The starting design is an antibody Fv that sits against the Ig-like V-type domain of human cell adhesion molecule 3, meeting mostly loops.

Target: NLSQDDSQPWTSDETVVAGGTVVLKCQVKDHEDSSLQWSNPAQQTLYFGEKRALRDNRIQLVTSTPHELSISISNVALADEGEYTCSIFTMPVRTAKSLVTV

Starting design: VH: QITLKESGPTLVKPTQTLTLTCTVSGFSVASNYVNWIRQPPGKALEWLGVILRFDVKFYNAAFMSRLTITKDNSKNQVVLTMNNMDPVDTATYYCARPLSEKNFLYFDYWGQGTLVTVSS VL: DIQMTQSPSSLSASVGDRVTITCKASQDVKKELAWYQQKPGKAPKLLIYDASTRATGVPDRFSGSGYGTDFTFTISSLQPEDIATYFCQQEILIEPTFGQGTKLEIK

Predicted complex (target, then binder):
């Protein structure tokens, strides 16, 4: 029995050199008309769909569709290292994590 | 028929906590979004915050330290709590439903508003 | 945050006139802009969203245009019932902000 959860988002870990730019890409097949979110290791929302929540000019929107939320962080520093979470607000909420290593 | 109605005290003393209730009919607060917006007399509207499904909340940064939005699904109500009221917080307070889940910051249905005066 | 500045702050016009109100955002809001009508003592009513799309039930005489930082709201033929204050609002950020309003009066 293969039960595929098309609403489970996926992402990948990222390695980036200090001063560089990292792109966090989160994708989902079946969005169930729900929004995607990226949050930082401190659990602050960075983007909710296309809407910017955290005021950090280094963090920019790359792609926002029903099936993808991708953001970039430029001029990355050691303080940016950690576990970023992509969430889709389905019932129940589903998450995928991206470990960013600097 | 979709309606929203704000209720609560109309006079609050400085430093007191304001609690306003938005009573909703025509849609479920459990599965929909509700915003709070205020308008000081003669001034621009100020967005206060939104509560989404699953208690996801966003607040105006200027008010977030003293602002709480919660909901009571059994009563189909959304509650605004604002601590440490000051005379500058005198305003008409509105609750509003958005145009859609995607466009949840365009406000299609509004309550009639309730004027809250903060004075000694 | 993003400041929304409207021009003019007030205006008077005659029935049948074409009325134009502008809104300038302090940063790029792309097309994420709404226009509201607020009559005295009443809650605002959404007229235009996404810069140019009329909300359901809004008469054709109301229109909007613009992209980025400069936006225009137009009433093509002013009617007596259009006496109101008109506000723009950005929604590109999670924290929306509103213009200060333009008060429209009929001569």
């Amino acid at each position: 029995n293969l039960s595929q959860d098309d609403s489970q988002p996926w992402t990948s870990d990222e390695t980036v050199v200090a001063g560089g730019t990292v792109v966090l890409k989160c994708q989902v097949k079946d969005h169930e008309d729900s929004s995607l979110q990226w949050s930082n290791p401190a659990q602050q929302t960075l983007y909710f769909g296309e809407k910017r929540a955290l005021r950090d000019n280094r963090i920019q929107l790359v792609t926002s569709t029903p099936h993808e939320l991708s953001i970039s962080i430029s001029n990355v520093a050691l303080a940016d290292e950690g576990e970023y979470t992509c969430s889709i607000f389905t019932m129940p909420v589903r998450t995928a994590k991206s470990l960013v290593t600097v | 028929q979709i309606t929203l109605k704000e209720s609560g005290p109309t006079l609050v003393k400085p430093t007191q906590t304001l609690t306003l209730t938005c009573t909703v009919s025509g849609f479920s607060v459990a599965s929909n979004y509700v915003n709070w917006i205020r308008q000081p007399p003669g001034k621009a509207l100020e967005w206060l915050g939104v509560i989404l499904r699953f208690d996801v909340k966003f607040y105006n940064a200027a008010f977030m330290s003293r602002l709480t939005i919660t909901k009571d699904n059994s009563k189909n109500q959304v509650v605004l709590t604002m601590n440490n009221m000051d005379p500058v917080d005198t305003a008409t307070y509105y609750c509003a439903r958005p145009l859609s889940e995607k466009n949840f910051l365009y406000f299609d249905y509004w309550g009639q508003g309730t004027l809250v005066t903060v004075s000694s | 945050d993003i400041q929304m500045t409207q021009s003019p702050s007030s205006l008077s016009a005659s029935v049948g006139d074409r009325v134009t109100i502008t809104c300038k955002a302090s940063q790029d809001v792309k097309k994420e802009l709404a226009w509201y009508q607020q009559k005295p003592g009443k809650a605002p009513k959404l007229l235009i969203y996404d810069a140019s799309t009329r909300a359901t039930g809004v008469p054709d005489r109301f229109s909007g245009s613009g992209y980025g930082t400069d936006f225009t709201f137009t009433i093509s033929s002013l009617q007596p019932e259009d006496i109101a204050t008109y506000f723009c609002q950005q929604e590109i950020l999670i924290e929306p902000t509103f213009g200060q309003g333009t008060k429209l009066e009929i001569k």

Binder residues carry the prefix H: (heavy chain) or L: (light chain), and unprefixed residues are the target's. Numbering runs sequentially along each chain and follows no antibody scheme. All structures and shifts in binding are computed, and none has been confirmed by measurement.

The heavy chain supplies most of the nonpolar contact. H:Leu52, H:Phe58 and H:Phe104 gather around Phe48, while H:Phe54 and H:Val56 cover the loop from Phe89 to Val93. Lys51 lies against H:Leu105 and forms a salt bridge with L:Glu91, and CDR-L3 runs alongside Arg52 and Ala53. L:Glu32 and L:Glu91 both sit near the similarly charged Glu50.

In the first step, H:R53F, H:F104Y and L:I92G together appear to impair predicted binding severely. H:Phe104 had rested on Phe48, while the other two residues only grazed the target. The variant cannot be placed reliably, so contacts do not reveal which change is responsible.

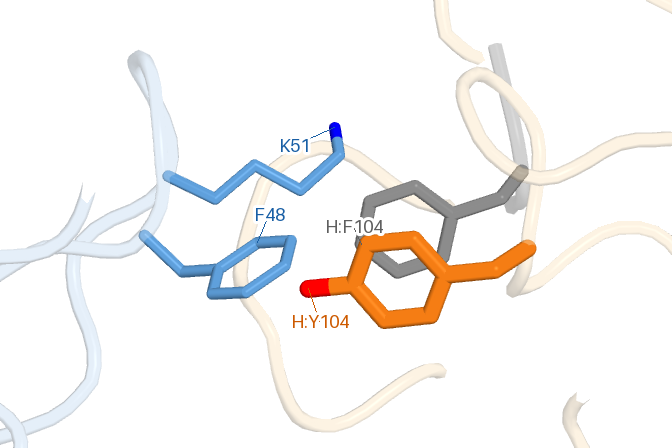
H:F104Y beside target Phe48 and Lys51, with the old side chain gray, the new one orange and the target's residues blue. Each close-up shows one of several predicted models, with close polar atoms joined by dashes; the text counts only contacts that most of the models share.

The L:I94A variant, also built from the starting design, is predicted to be the weaker binder. The isoleucine lies across Lys51, Arg52 and Ala53, and its backbone hydrogen-bonds to that of Arg52. No dependable pose emerges for the variant, but alanine plausibly leaves too little nonpolar surface here.

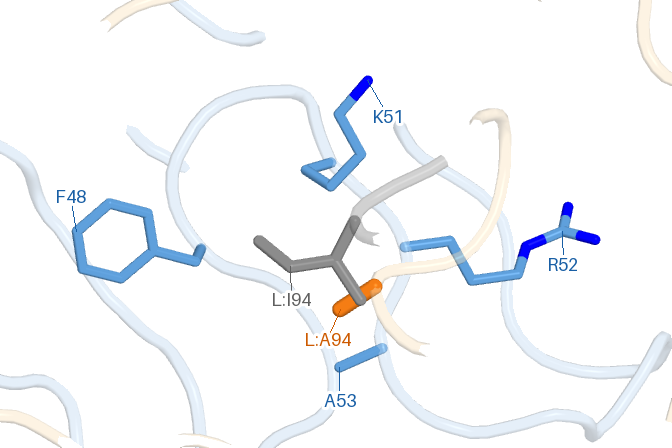
L:I94A with target Phe48, Lys51, Arg52 and Ala53.

With H:V56Y, L:V29I and L:K30E, predicted affinity improves slightly, and all three are carried forward. The tyrosine keeps valine's contact with Phe89 and reaches Val93 as well, although H:Phe54 leaves Phe89. Neither light-chain position steadily touches the target. Elsewhere, H:Arg53 and L:Ile92 gain hydrogen bonds to the backbones of Asp33 and Arg52, respectively. The larger ring may suit this nonpolar loop, but its contribution is not isolated.

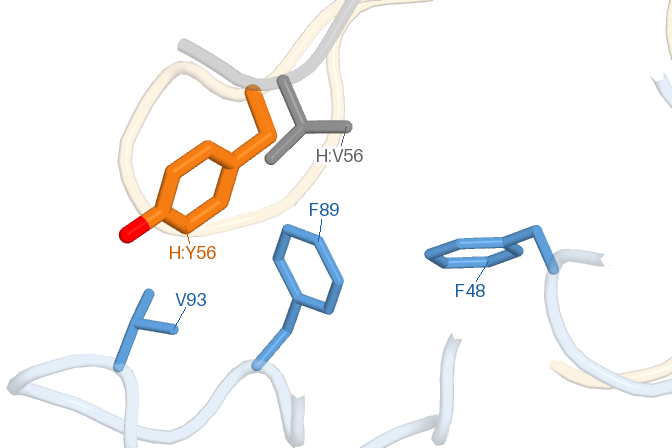
H:V56Y with target Phe48, Phe89 and Val93.

If H:R53Y is made, binding is expected to be poorer than in the best design so far. Arginine donates hydrogen bonds to Ser34 and the Asp33 backbone, whereas tyrosine finds no lasting partner. A long, positive side chain probably suits this acidic loop better than a ring, and the arginine stays.

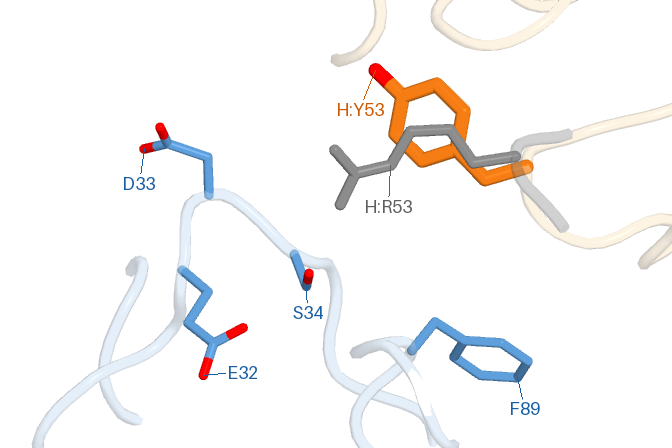
H:R53Y with target Glu32, Asp33, Ser34 and Phe89.

Combining H:Y56I, H:L105N and L:I94V appears to impair modelled binding, and the set is dropped. Each position gives up a contact: H:Ile56 loses Val93, H:Asn105 loses Lys51, and L:Val94 loses Phe48 while keeping its backbone bond to Arg52. Reduced nonpolar coverage is a likely cause, though the cost cannot be divided among the three.

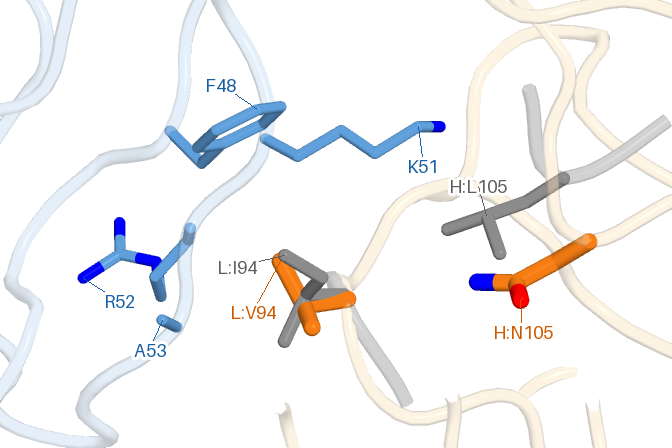
L:I94V and H:L105N with target Phe48, Lys51, Arg52 and Ala53.

The H:L105M variant is computed to bind more weakly than the best design so far. Leucine leans against Lys51, but methionine makes no steady contact, and the hydrogen bonds from H:Arg53 to Asp33 and from L:Ile92 to Arg52 also disappear. Since both side chains are nonpolar, leucine's branched shape may be what matters.

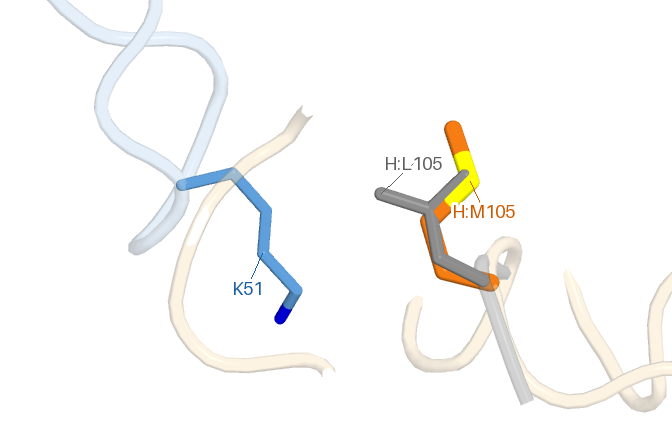
H:L105M with target Lys51.

For H:R53N, L:I92E and L:L93E, predicted affinity is diminished, and none is kept. L:Glu93 stays against Arg52 and gains a salt bridge to Arg55. However, the short H:Asn53 loses arginine's bonds to Asp33 and Ser34, and L:Glu92 loses the backbone pairing with Arg52. These losses seem to outweigh the new charge pairing.

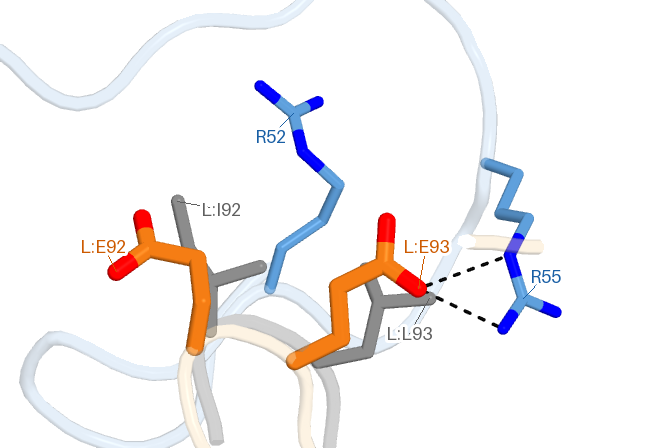
L:L93E and L:I92E with target Arg52 and Arg55.

If H:E101K is made, binding is predicted to be better, and the change is carried forward. Glutamate only brushed Asp33, which shares its charge, whereas lysine forms a salt bridge with it. H:Tyr56 also gains a hydrogen bond to the Thr90 backbone. The gain belongs to this one change, most likely because it offers the acidic loop an opposite charge.

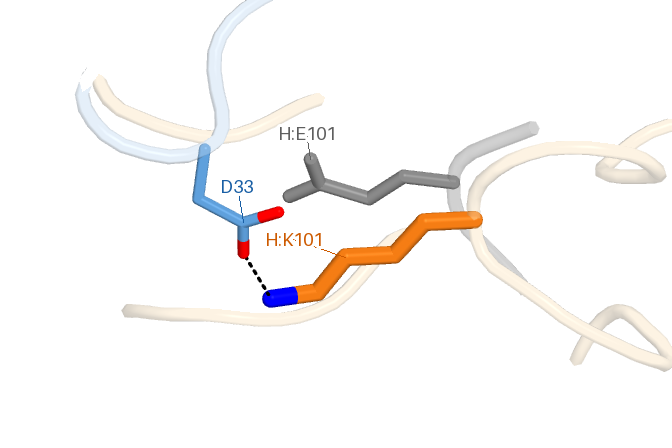
H:E101K with target Asp33.

Together, H:R53K, L:S52T and L:I92D appear to improve computed binding, giving a new best design so far. L:Asp92 preserves the backbone bond to Arg52 and adds salt bridges to Arg52 and Arg55. H:Lys53 retains the hydrogen bond and salt bridge that arginine by now makes with Asp33, but not its bond to the Glu32 backbone. L:Thr52 has no steady target contact. Elsewhere, L:Glu32 trades its closeness to Glu50 for a salt bridge with Lys51. The aspartate is an attractive explanation, but it is not tested alone.

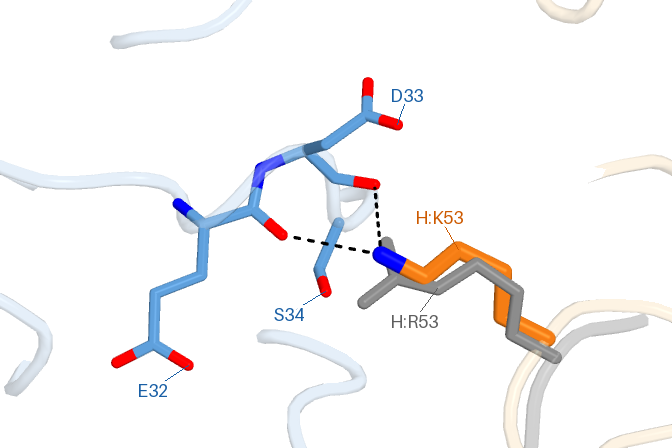
H:R53K with target Glu32, Asp33 and Ser34.

The variant with H:Y56V, L:E30K and L:D92I, which restores three starting residues, is predicted to be much the weaker binder. Valine still meets Phe89 but lacks the hydroxyl that can bond to Thr90. Isoleucine keeps the backbone pairing but forfeits the salt bridges to Arg52 and Arg55. L:Lys30 remains out of steady contact. The salt bridges of H:Lys53 and L:Glu32 also go, suggesting a broad loss of polar complementarity.

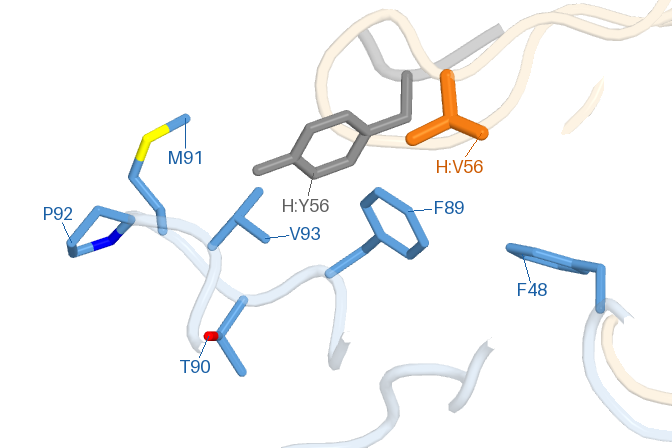
H:Y56V with target Phe48 and the loop from Phe89 to Val93.

With L:E95S, modelled affinity falls below that of the best design so far. Neither side chain holds a steady contact, and the only visible loss is between L:Ile94 and Ala53. The contacts do not clearly explain this result.

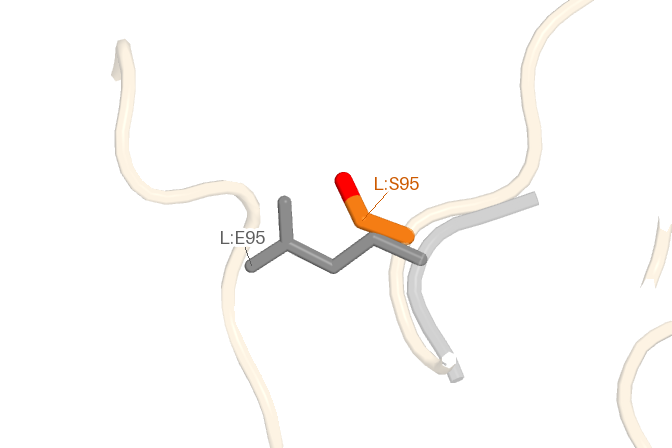
L:E95S, with no target residue near enough to draw.

If H:S31D, L:A55H and L:E95S are made together, binding is expected to be comparable, and the design is left as it was. None of these positions engages the target before or after, though H:Lys53 loses its hydrogen bond to Asp33. The other two changes may offset the cost of L:E95S, by a route the contacts do not show.

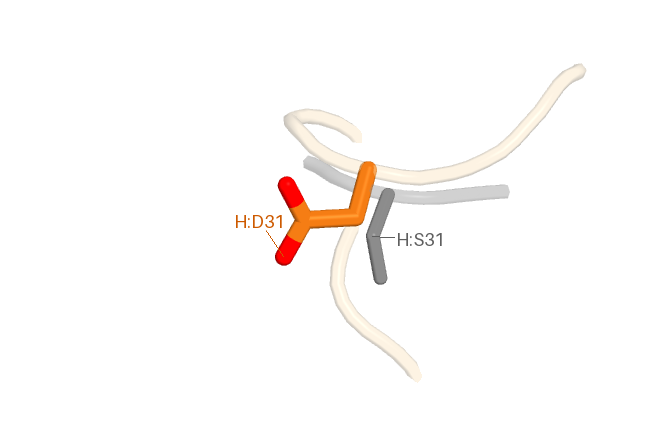
H:S31D, with no target residue within drawing range.

L:P96A appears to impair predicted binding and is not kept. Neither residue has a steady target contact, yet H:Lys53 loses its salt bridge, H:Tyr56 its bond to Thr90, and L:Ile94 its contact with Phe48. Proline restricts the backbone, so it may hold CDR-L3 in a shape that seats the whole Fv.

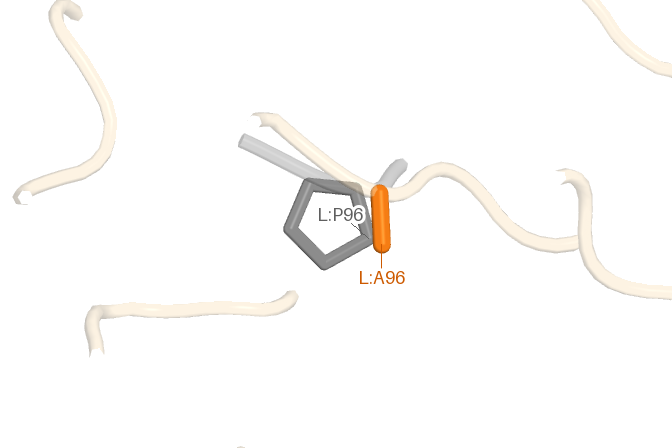
L:P96A, with no target residue close enough to show.

Built from the best design so far, the variant with H:K102N, L:Q27Y and L:I94D is predicted to be far weaker. L:Asp94 pairs with Arg55, abandoning isoleucine's contacts with Phe48, Lys51 and Ala53 and its backbone bond to Arg52. H:Asn102 exchanges contact with Glu50 for a backbone hydrogen bond to Lys51, and L:Tyr27 leaves Arg55 for the Asn57 backbone. H:Lys53 also releases Asp33. A charge at a nonpolar anchor may have shifted the pose, although the other changes could contribute.

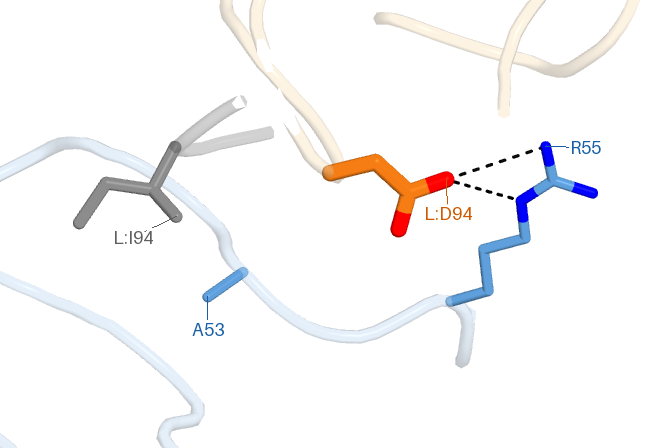
L:I94D with target Ala53 and Arg55, the old binder laid onto the new pose.

For H:F58W, H:N103R and L:D92W, computed affinity is diminished, and the set is discarded. H:Trp58 extends from Phe48 to Thr45 and Ala53, and H:Arg103 turns a glancing contact with Glu50 into a salt bridge. L:Trp92, however, merely rests on Arg52, without aspartate's backbone bond or salt bridges, and H:Phe104 leaves Phe48. The added contacts apparently fail to repay those lost.

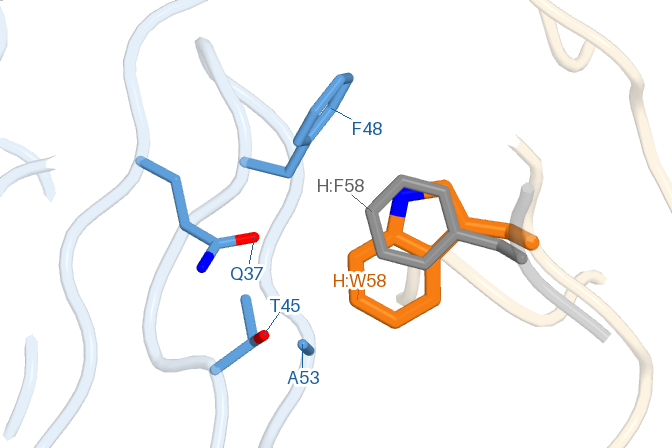
H:F58W with target Gln37, Thr45, Phe48 and Ala53.

If H:Y56F, L:E30Q and L:D92E are made, binding is predicted to be poorer. H:Phe56 touches Phe89 and Val93 but loses the hydrogen bond to Thr90, while L:Gln30, like glutamate, has no steady partner. L:Glu92 keeps the charge of aspartate yet loses both the salt bridges and the backbone bond. Glutamate also failed to engage here earlier, which suggests that length matters as well as charge.

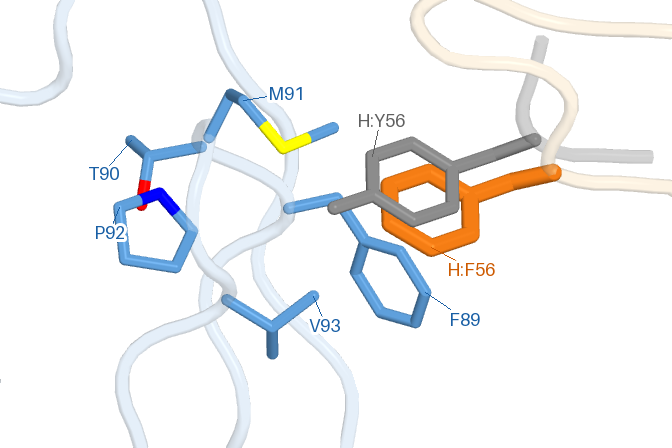
H:Y56F with the target loop from Phe89 to Val93.

The best design overall comes from the ninth step and carries H:R53K, H:V56Y, H:E101K, L:V29I, L:K30E, L:S52T and L:I92D. It is predicted to bind far better than the starting design, with moderate confidence in the modelled interface.

Final design: VH: QITLKESGPTLVKPTQTLTLTCTVSGFSVASNYVNWIRQPPGKALEWLGVILKFDYKFYNAAFMSRLTITKDNSKNQVVLTMNNMDPVDTATYYCARPLSKKNFLYFDYWGQGTLVTVSS VL: DIQMTQSPSSLSASVGDRVTITCKASQDIEKELAWYQQKPGKAPKLLIYDATTRATGVPDRFSGSGYGTDFTFTISSLQPEDIATYFCQQEDLIEPTFGQGTKLEIK

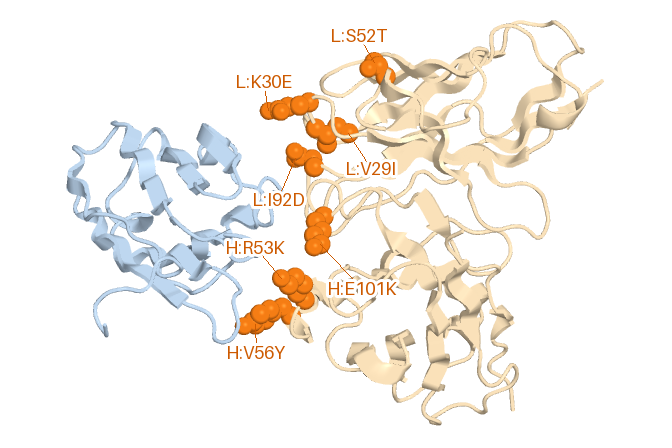
The final complex, with the target pale blue, the binder pale orange and the side chains that differ from the start as orange spheres.

The predictions favor a nonpolar center flanked by matched charges. Phe48 is enclosed by H:Leu52, H:Phe58, H:Phe104 and L:Ile94, while H:Phe54 and H:Tyr56 cover Phe89 to Met91, the tyrosine adding a hydrogen bond. Asp33 is best met by long, positive side chains, as in H:Lys53 and H:Lys101. On the basic side, the favored arrangement sets L:Glu32 and L:Glu91 against Lys51, and the short L:Asp92 against Arg52 and Arg55, with the CDR-L3 backbone still bonded to Arg52. The predictions also favor keeping H:Leu105, L:Glu95 and L:Pro96, although none makes a steady contact in the final model. They disfavor shrinking or charging L:Ile94, placing aromatic or short neutral residues at H:53, and enlarging L:Asp92, though much of that evidence comes from combined changes.